# Substitutions in a minibinder against a Picrophilus oshimae protein

The target was the Rho termination factor N-terminal domain-containing protein from Picrophilus oshimae.

Target sequence, possibly a single domain: MSDKKAREMVNILRYLARKIEENPELCDIIKINISYQGHEKDINVFKMYSENRMDELYGMDLESLKYIMKKYNIRSTRGMDKNDMINAIKSSIEKKYKKGSSFMR

Starting binder: SNKYRVVILVKGENIDEAVFEVVLMLAALISLLASRITGRPPEVRYRVSDDGTVTATVTLDNVTDEEARRIERFVRAILRLMEARVAERERQ

All structures and outcomes described here were computed from models of the binding interface, not measured.

## p.Gly12Phe

Binder Gly12, in a loop, only grazed target Ile29 and Ile30. With phenylalanine there, the candidate ranked lower than the starting design and was dropped. The ring hardly reached target Ile29, and binder Arg5 lost its backbone hydrogen bond to target Gln37. The loop may have needed glycine's flexibility.

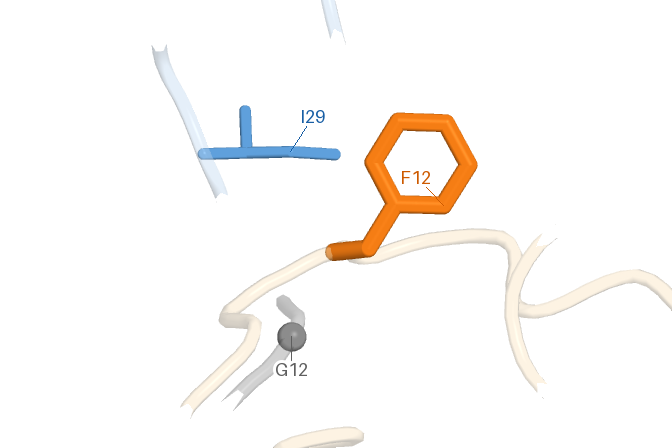
The p.Gly12Phe site near target Ile29, with the old residue gray, the new one orange and the target blue. These views use one predicted model apiece and draw its polar contacts as dashes; the text follows the consensus of the predictions, so the two can differ.

## p.Leu9Phe

On the binder's first strand, Leu9 paired its backbone with target Asn33 and lay against target Glu56. Phenylalanine left predicted affinity essentially unchanged and was not kept. Both contacts survived, consistent with strand pairing that depended little on this side chain.

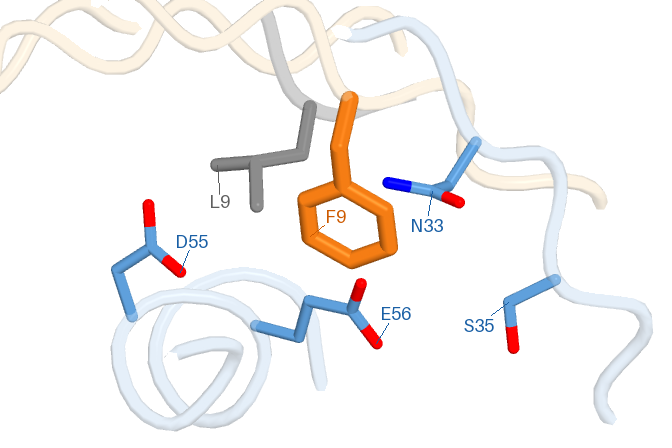
The p.Leu9Phe site with target Asn33, Ser35, Asp55 and Glu56.

## p.Leu29Met and p.Val86Tyr

Leu29, on the binder's first helix, nestled against target Met9, Ile12 and Leu13, while second-helix Val86 met target Pro24 and Cys27. The candidate came out behind in the prediction and was discarded. Met29 lost target Met9, and Tyr86 lost target Pro24. Either replacement may have fitted less snugly than the branched original.

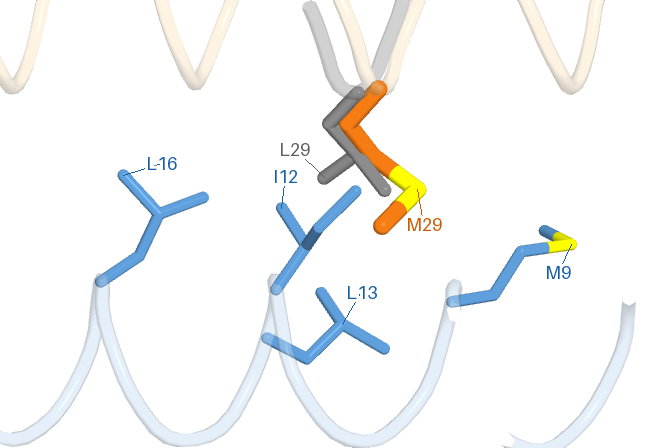
The p.Leu29Met site with target Met9, Ile12, Leu13 and Leu16.

## p.Ile71Glu and p.Glu72Tyr

On the binder's second helix, Ile71 brushed target Ile34, while Glu72 rested on it and hydrogen-bonded to target Tyr36. The pair ranked about level with the working design and was left out. Glu71 found no steady partner, and Tyr72 kept only the packing, suggesting that the hydrogen bond was dispensable.

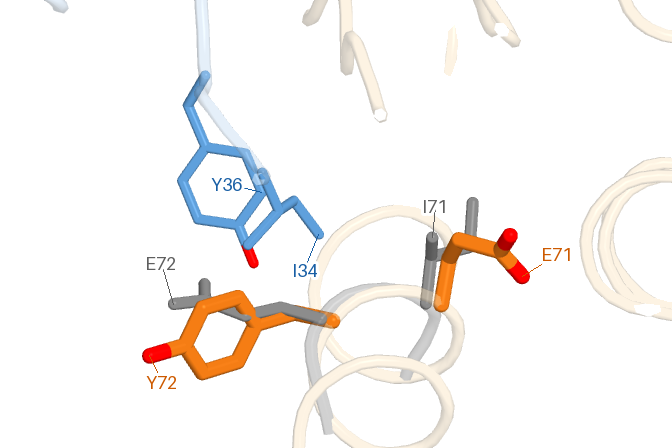
The p.Ile71Glu and p.Glu72Tyr sites with target Ile34 and Tyr36.

## p.Glu13Gln and p.Glu72Lys

Binder loop residue Glu13 skimmed target Ile29 and Asn52, and Glu72 contacted target Ile34 and Tyr36. Neutralizing one charge and reversing the other was predicted to be harmless, though neither change was retained. Gln13 stayed peripheral, and Lys72 leaned on target Tyr36. Neither acid appeared essential.

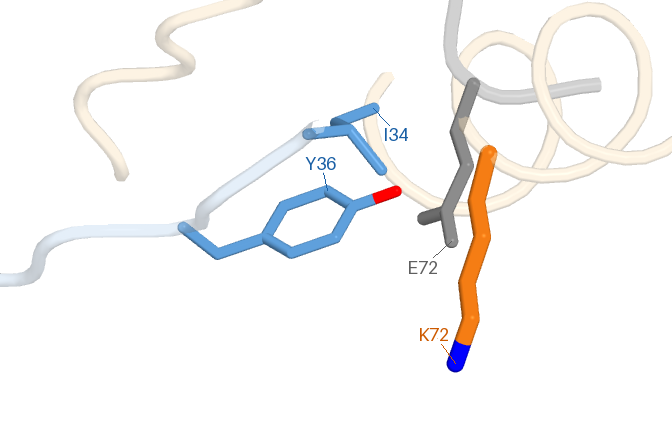
The p.Glu72Lys site with target Ile34 and Tyr36.

## p.Tyr4Phe

Tyr4, on the binder's first strand, lay against target Tyr36. Removing its hydroxyl increased predicted affinity, and this candidate became the working design.

Phe4 reached both target Ile34 and Tyr36, and the pose shifted. The backbone of binder Arg5 now paired with target Ser35 instead of Gln37, binder Val7 paired with target Asn33, and binder Ile8 met target Ile32. The less polar ring probably suited this hydrophobic patch and favored the new strand alignment.

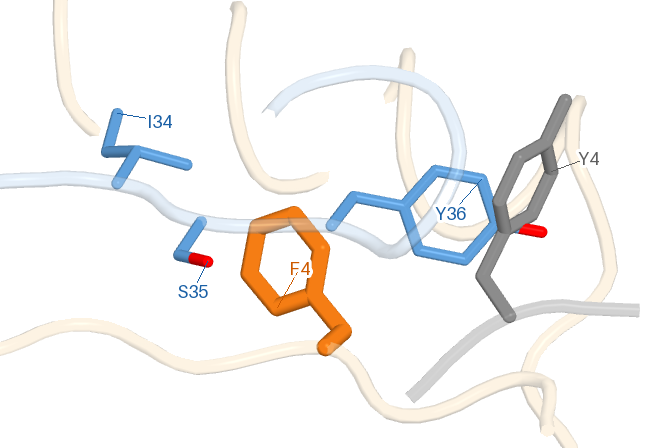
The p.Tyr4Phe site with target Ile34, Ser35 and Tyr36.

## p.Glu21Asp and p.Glu90Asp

Binder Glu21, on the first helix, hydrogen-bonded to target Tyr15, whereas second-helix Glu90 had no steady target contact. Shortening both made no real difference to predicted binding, and the working design stood. Asp21 scarcely reached target Tyr15 and Asp90 remained unengaged, so the hydrogen bond probably contributed little.

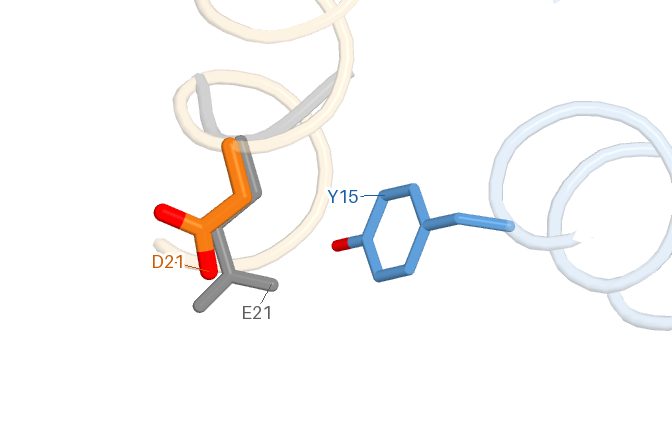
The p.Glu21Asp site with target Tyr15.

## p.Asn2Ser and p.Arg5Glu

Binder loop residue Asn2 lightly touched target Tyr36, and strand residue Arg5 paired with target Ser35. Predicted affinity held steady, and the pair was not adopted. Ser2 settled against target Tyr36 and Gly38. Glu5 preserved the pairing, as expected of a bond between backbone atoms.

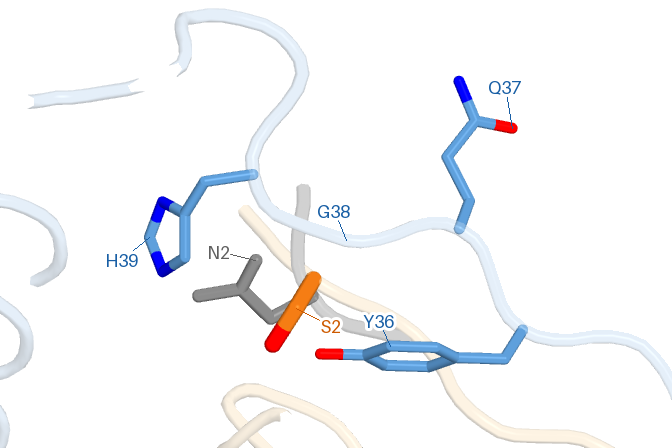
The p.Asn2Ser site with target Tyr36, Gln37, Gly38 and His39.

## p.Met25Gln and p.Leu26Ile

On the binder's first helix, Met25 covered target Ile12, Tyr15 and Leu16, and Leu26 touched target Leu16 and Ile30. This candidate came out ahead in the prediction, and both substitutions were carried forward.

Gln25 retained only target Tyr15, while Ile26 added target Ile32 to leucine's contacts. Binder Glu21 lost its hydrogen bond to target Tyr15, and binder Val22 now met that residue. Isoleucine's branching may have fitted the hydrophobic cluster better, but neither substitution was tested alone.

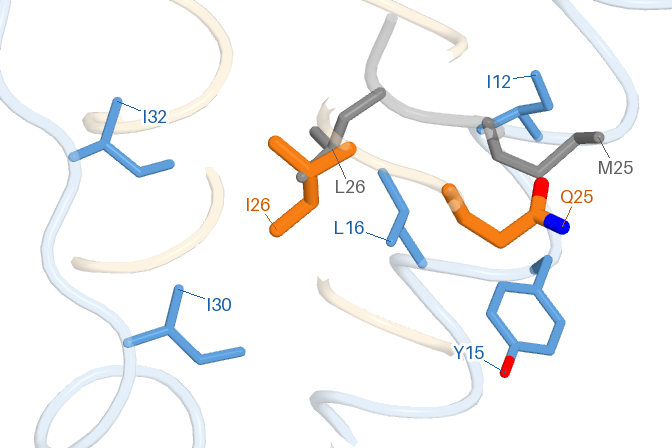
The p.Met25Gln and p.Leu26Ile sites with target Ile12, Tyr15, Leu16, Ile30 and Ile32.

## p.Leu32Trp and p.Arg76Val

Binder Leu32, on the first helix, sat against target Glu8 and Met9, and second-helix Arg76 lay on target Ile34. Predicted binding was far weaker, so the pair was rejected. Trp32 touched target Lys5 and Met9 but left Glu8, and Val76 made no lasting contact. Excess bulk at one site, lost reach at the other, or both could have been responsible.

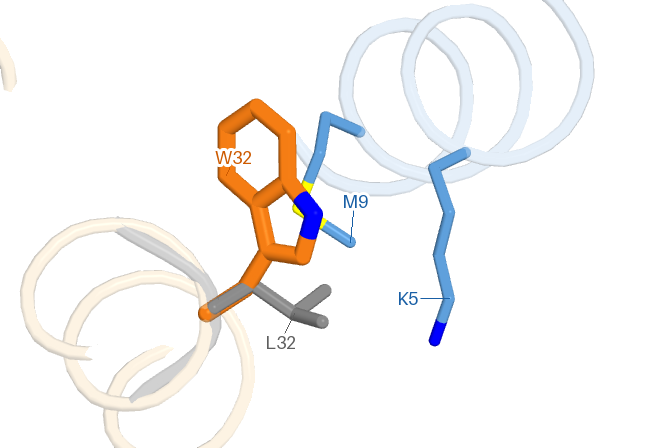
The p.Leu32Trp site with target Lys5 and Met9.

## p.Asn14Pro and p.Val75Glu

Binder loop residue Asn14 contacted target Ile29, while second-helix Val75 met target Ile34. Together the substitutions were predicted to be harmful and were dropped. Pro14 disengaged, and Glu75 lay against target Ile32 and Ile34. The pose shifted, returning binder Arg5 to target Gln37. A charge on that hydrophobic surface was plausibly costly, although proline may also have strained the loop.

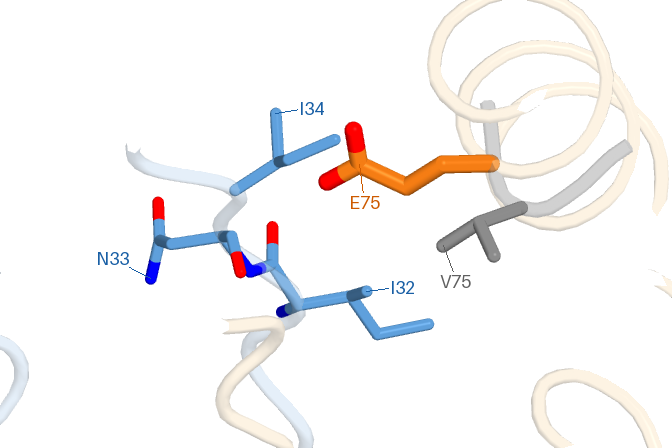
The p.Val75Glu site with target Ile32, Asn33 and Ile34.

## p.Glu21Leu

Binder Glu21 now made only glancing contact with target Tyr15. The leucine candidate ranked about the same and was set aside. Leu21 was equally marginal, apparently too far out for its hydrophobicity to help.

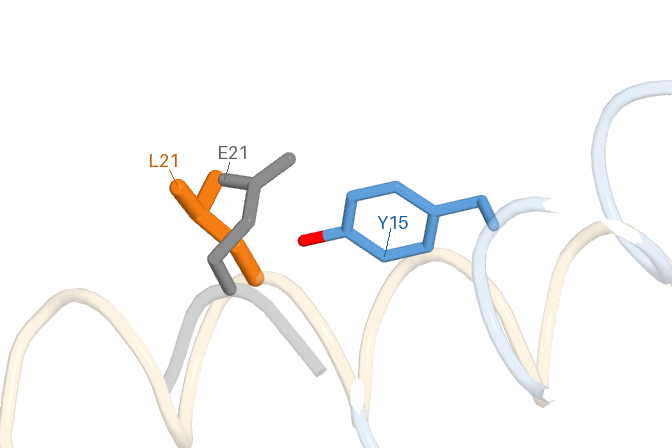
The p.Glu21Leu site with target Tyr15.

## p.Ala28Lys and p.Arg85Val

Binder Ala28, on the first helix, just reached target Ile12, and second-helix Arg85 formed a salt bridge with target Glu21. Predicted binding was stronger, and both substitutions entered the working design.

Lys28 lay along target Glu8 and Ile12, forming a salt bridge with the former. Val85 traded the old bridge for packing against target Ile20 and Cys27, and binder Ser35 gained a hydrogen bond to target Lys5. Lysine's hydrocarbon stem and charged tip seemed to suit a mixed patch, and valine a nonpolar one, though their contributions could not be separated.

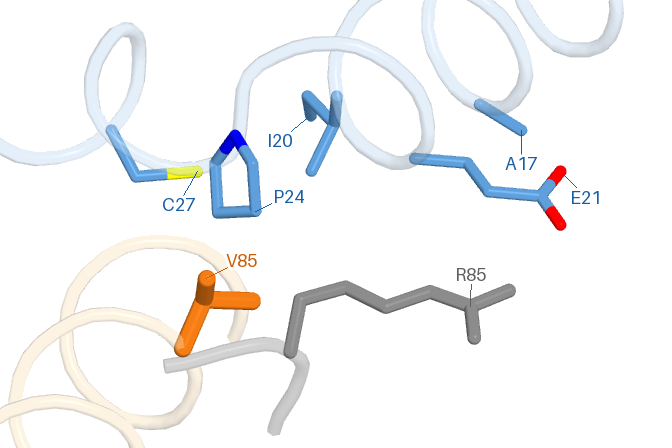
The p.Arg85Val site with target Ala17, Ile20, Glu21, Pro24 and Cys27.

## p.Glu21Ile and p.Asp65Leu

Binder Glu21 grazed target Tyr15. Second-helix Asp65 touched and hydrogen-bonded to target Tyr36, near the like charge of target Glu40. Predicted affinity decreased sharply, and neither substitution was kept.

Ile21 rested on target Tyr15, but Leu65 had no steady partner. The pose shifted, and binder Phe4 lost target Ile34 and Tyr36. Since binder position 21 had tolerated aspartate and leucine, losing Asp65 was the likelier cause, though it was not isolated.

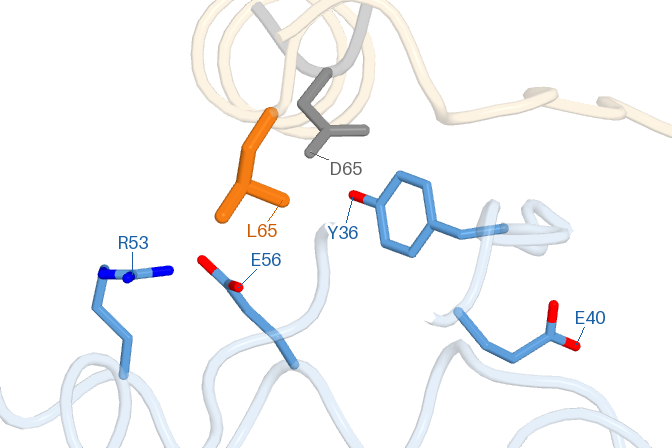
The p.Asp65Leu site with target Tyr36, Glu40, Arg53 and Glu56.

## p.Gln25Phe

Gln25, on the binder's first helix, leaned on target Tyr15. Phenylalanine ranked lower and was discarded. The ring added target Ile12, while binder Ser35 lost its hydrogen bond to target Lys5. With other contacts also gained, the interface offered no clear explanation.

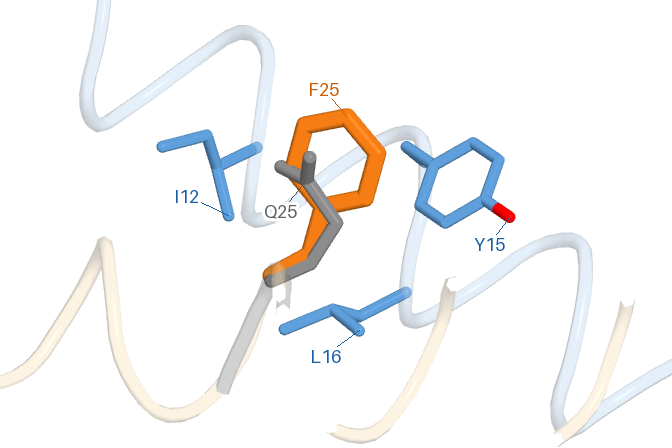
The p.Gln25Phe site with target Ile12, Tyr15 and Leu16.

## p.Asn14Asp and p.Arg36Val

Binder Asn14 touched target Ile29 from its loop, and first-helix Arg36 brushed target Ala6. The pair was predicted to be harmless but was not taken up. Asp14, similar in shape to asparagine, kept its contact, and Val36 met target Lys5, apparently to little net effect.

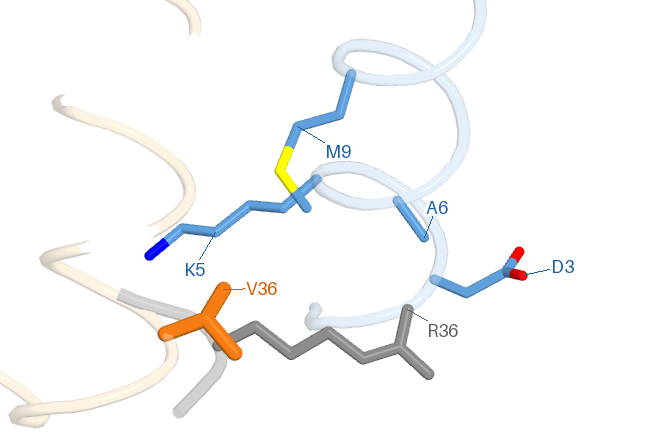
The p.Arg36Val site with target Asp3, Lys5, Ala6 and Met9.

## p.Val63Ile

Val63, in a binder loop, rested against target Tyr36. Isoleucine came out about even in the prediction, so valine stayed. Ile63 held the same contact, suggesting that the extra carbon added little.

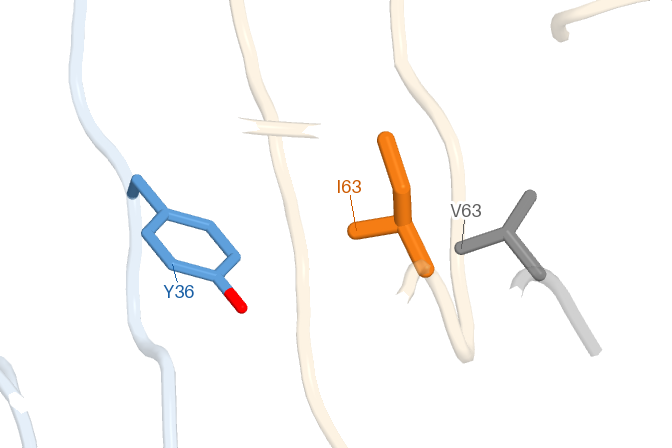
The p.Val63Ile site with target Tyr36.

## p.Leu32Gln and p.Ala68Gly

Binder Leu32 lay against target Glu8 and Met9, and second-helix Ala68 against target Tyr36. The candidate fell behind in the prediction and was dropped. Gln32 kept target Met9 and hydrogen-bonded to target Glu8. Gly68 hardly reached target Tyr36, which also lost packing from binder Val63 and Asp65. That loosening, glycine's poor helix propensity or glutamine's polarity could have explained the result.

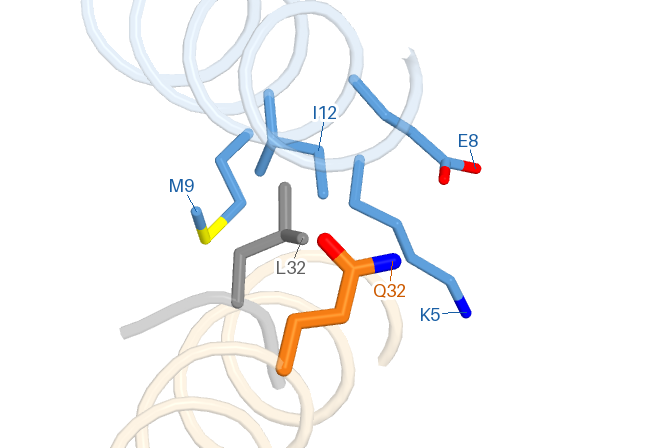
The p.Leu32Gln site with target Lys5, Glu8, Met9 and Ile12.

## The resulting design and what the predictions favored

The best design combined p.Tyr4Phe, p.Met25Gln, p.Leu26Ile, p.Ala28Lys and p.Arg85Val. It ranked far higher than the start, with a confidently predicted interface.

Final binder: SNKFRVVILVKGENIDEAVFEVVLQIAKLISLLASRITGRPPEVRYRVSDDGTVTATVTLDNVTDEEARRIERFVRAILRLMEAVVAERERQ

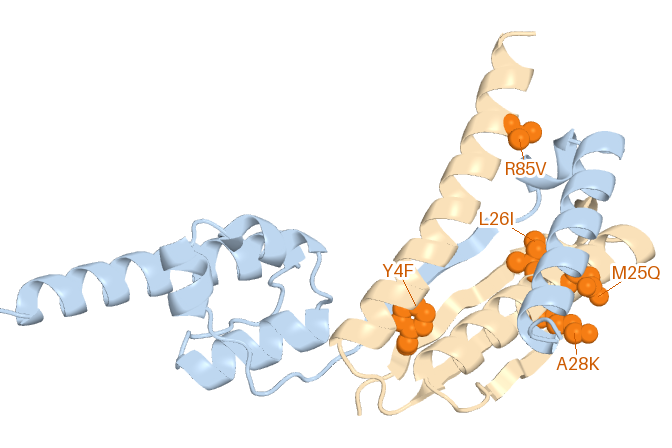
The final complex, with the target pale blue, the binder pale orange and the substituted side chains as orange spheres.

The predictions favored a first binder strand paired by its backbone with target Lys31 through Gln37, and Phe4 against target Ile34 and Tyr36. Binder Val63, Asp65 and Ala68 surrounded that tyrosine, with the aspartate supplying a hydrogen bond.

On the binder's helices, they favored branched hydrophobic side chains: Ile26 against target Leu16 and Ile30, Leu29 and Leu32 around target Met9, Val75 on target Ile34, and Val85 and Val86 by target Cys27. Binder Lys28 complemented target Glu8, and glutamine was preferred to phenylalanine at binder position 25. Binder positions 5, 9 and 72 tolerated the changes tried.

The predictions argued against phenylalanine at binder position 12. Less certainly, because these substitutions came in pairs, they disfavored large rings at binder positions 32 and 86, a charge at 75, and giving up the contacts of Asp65, Ala68 or Arg76.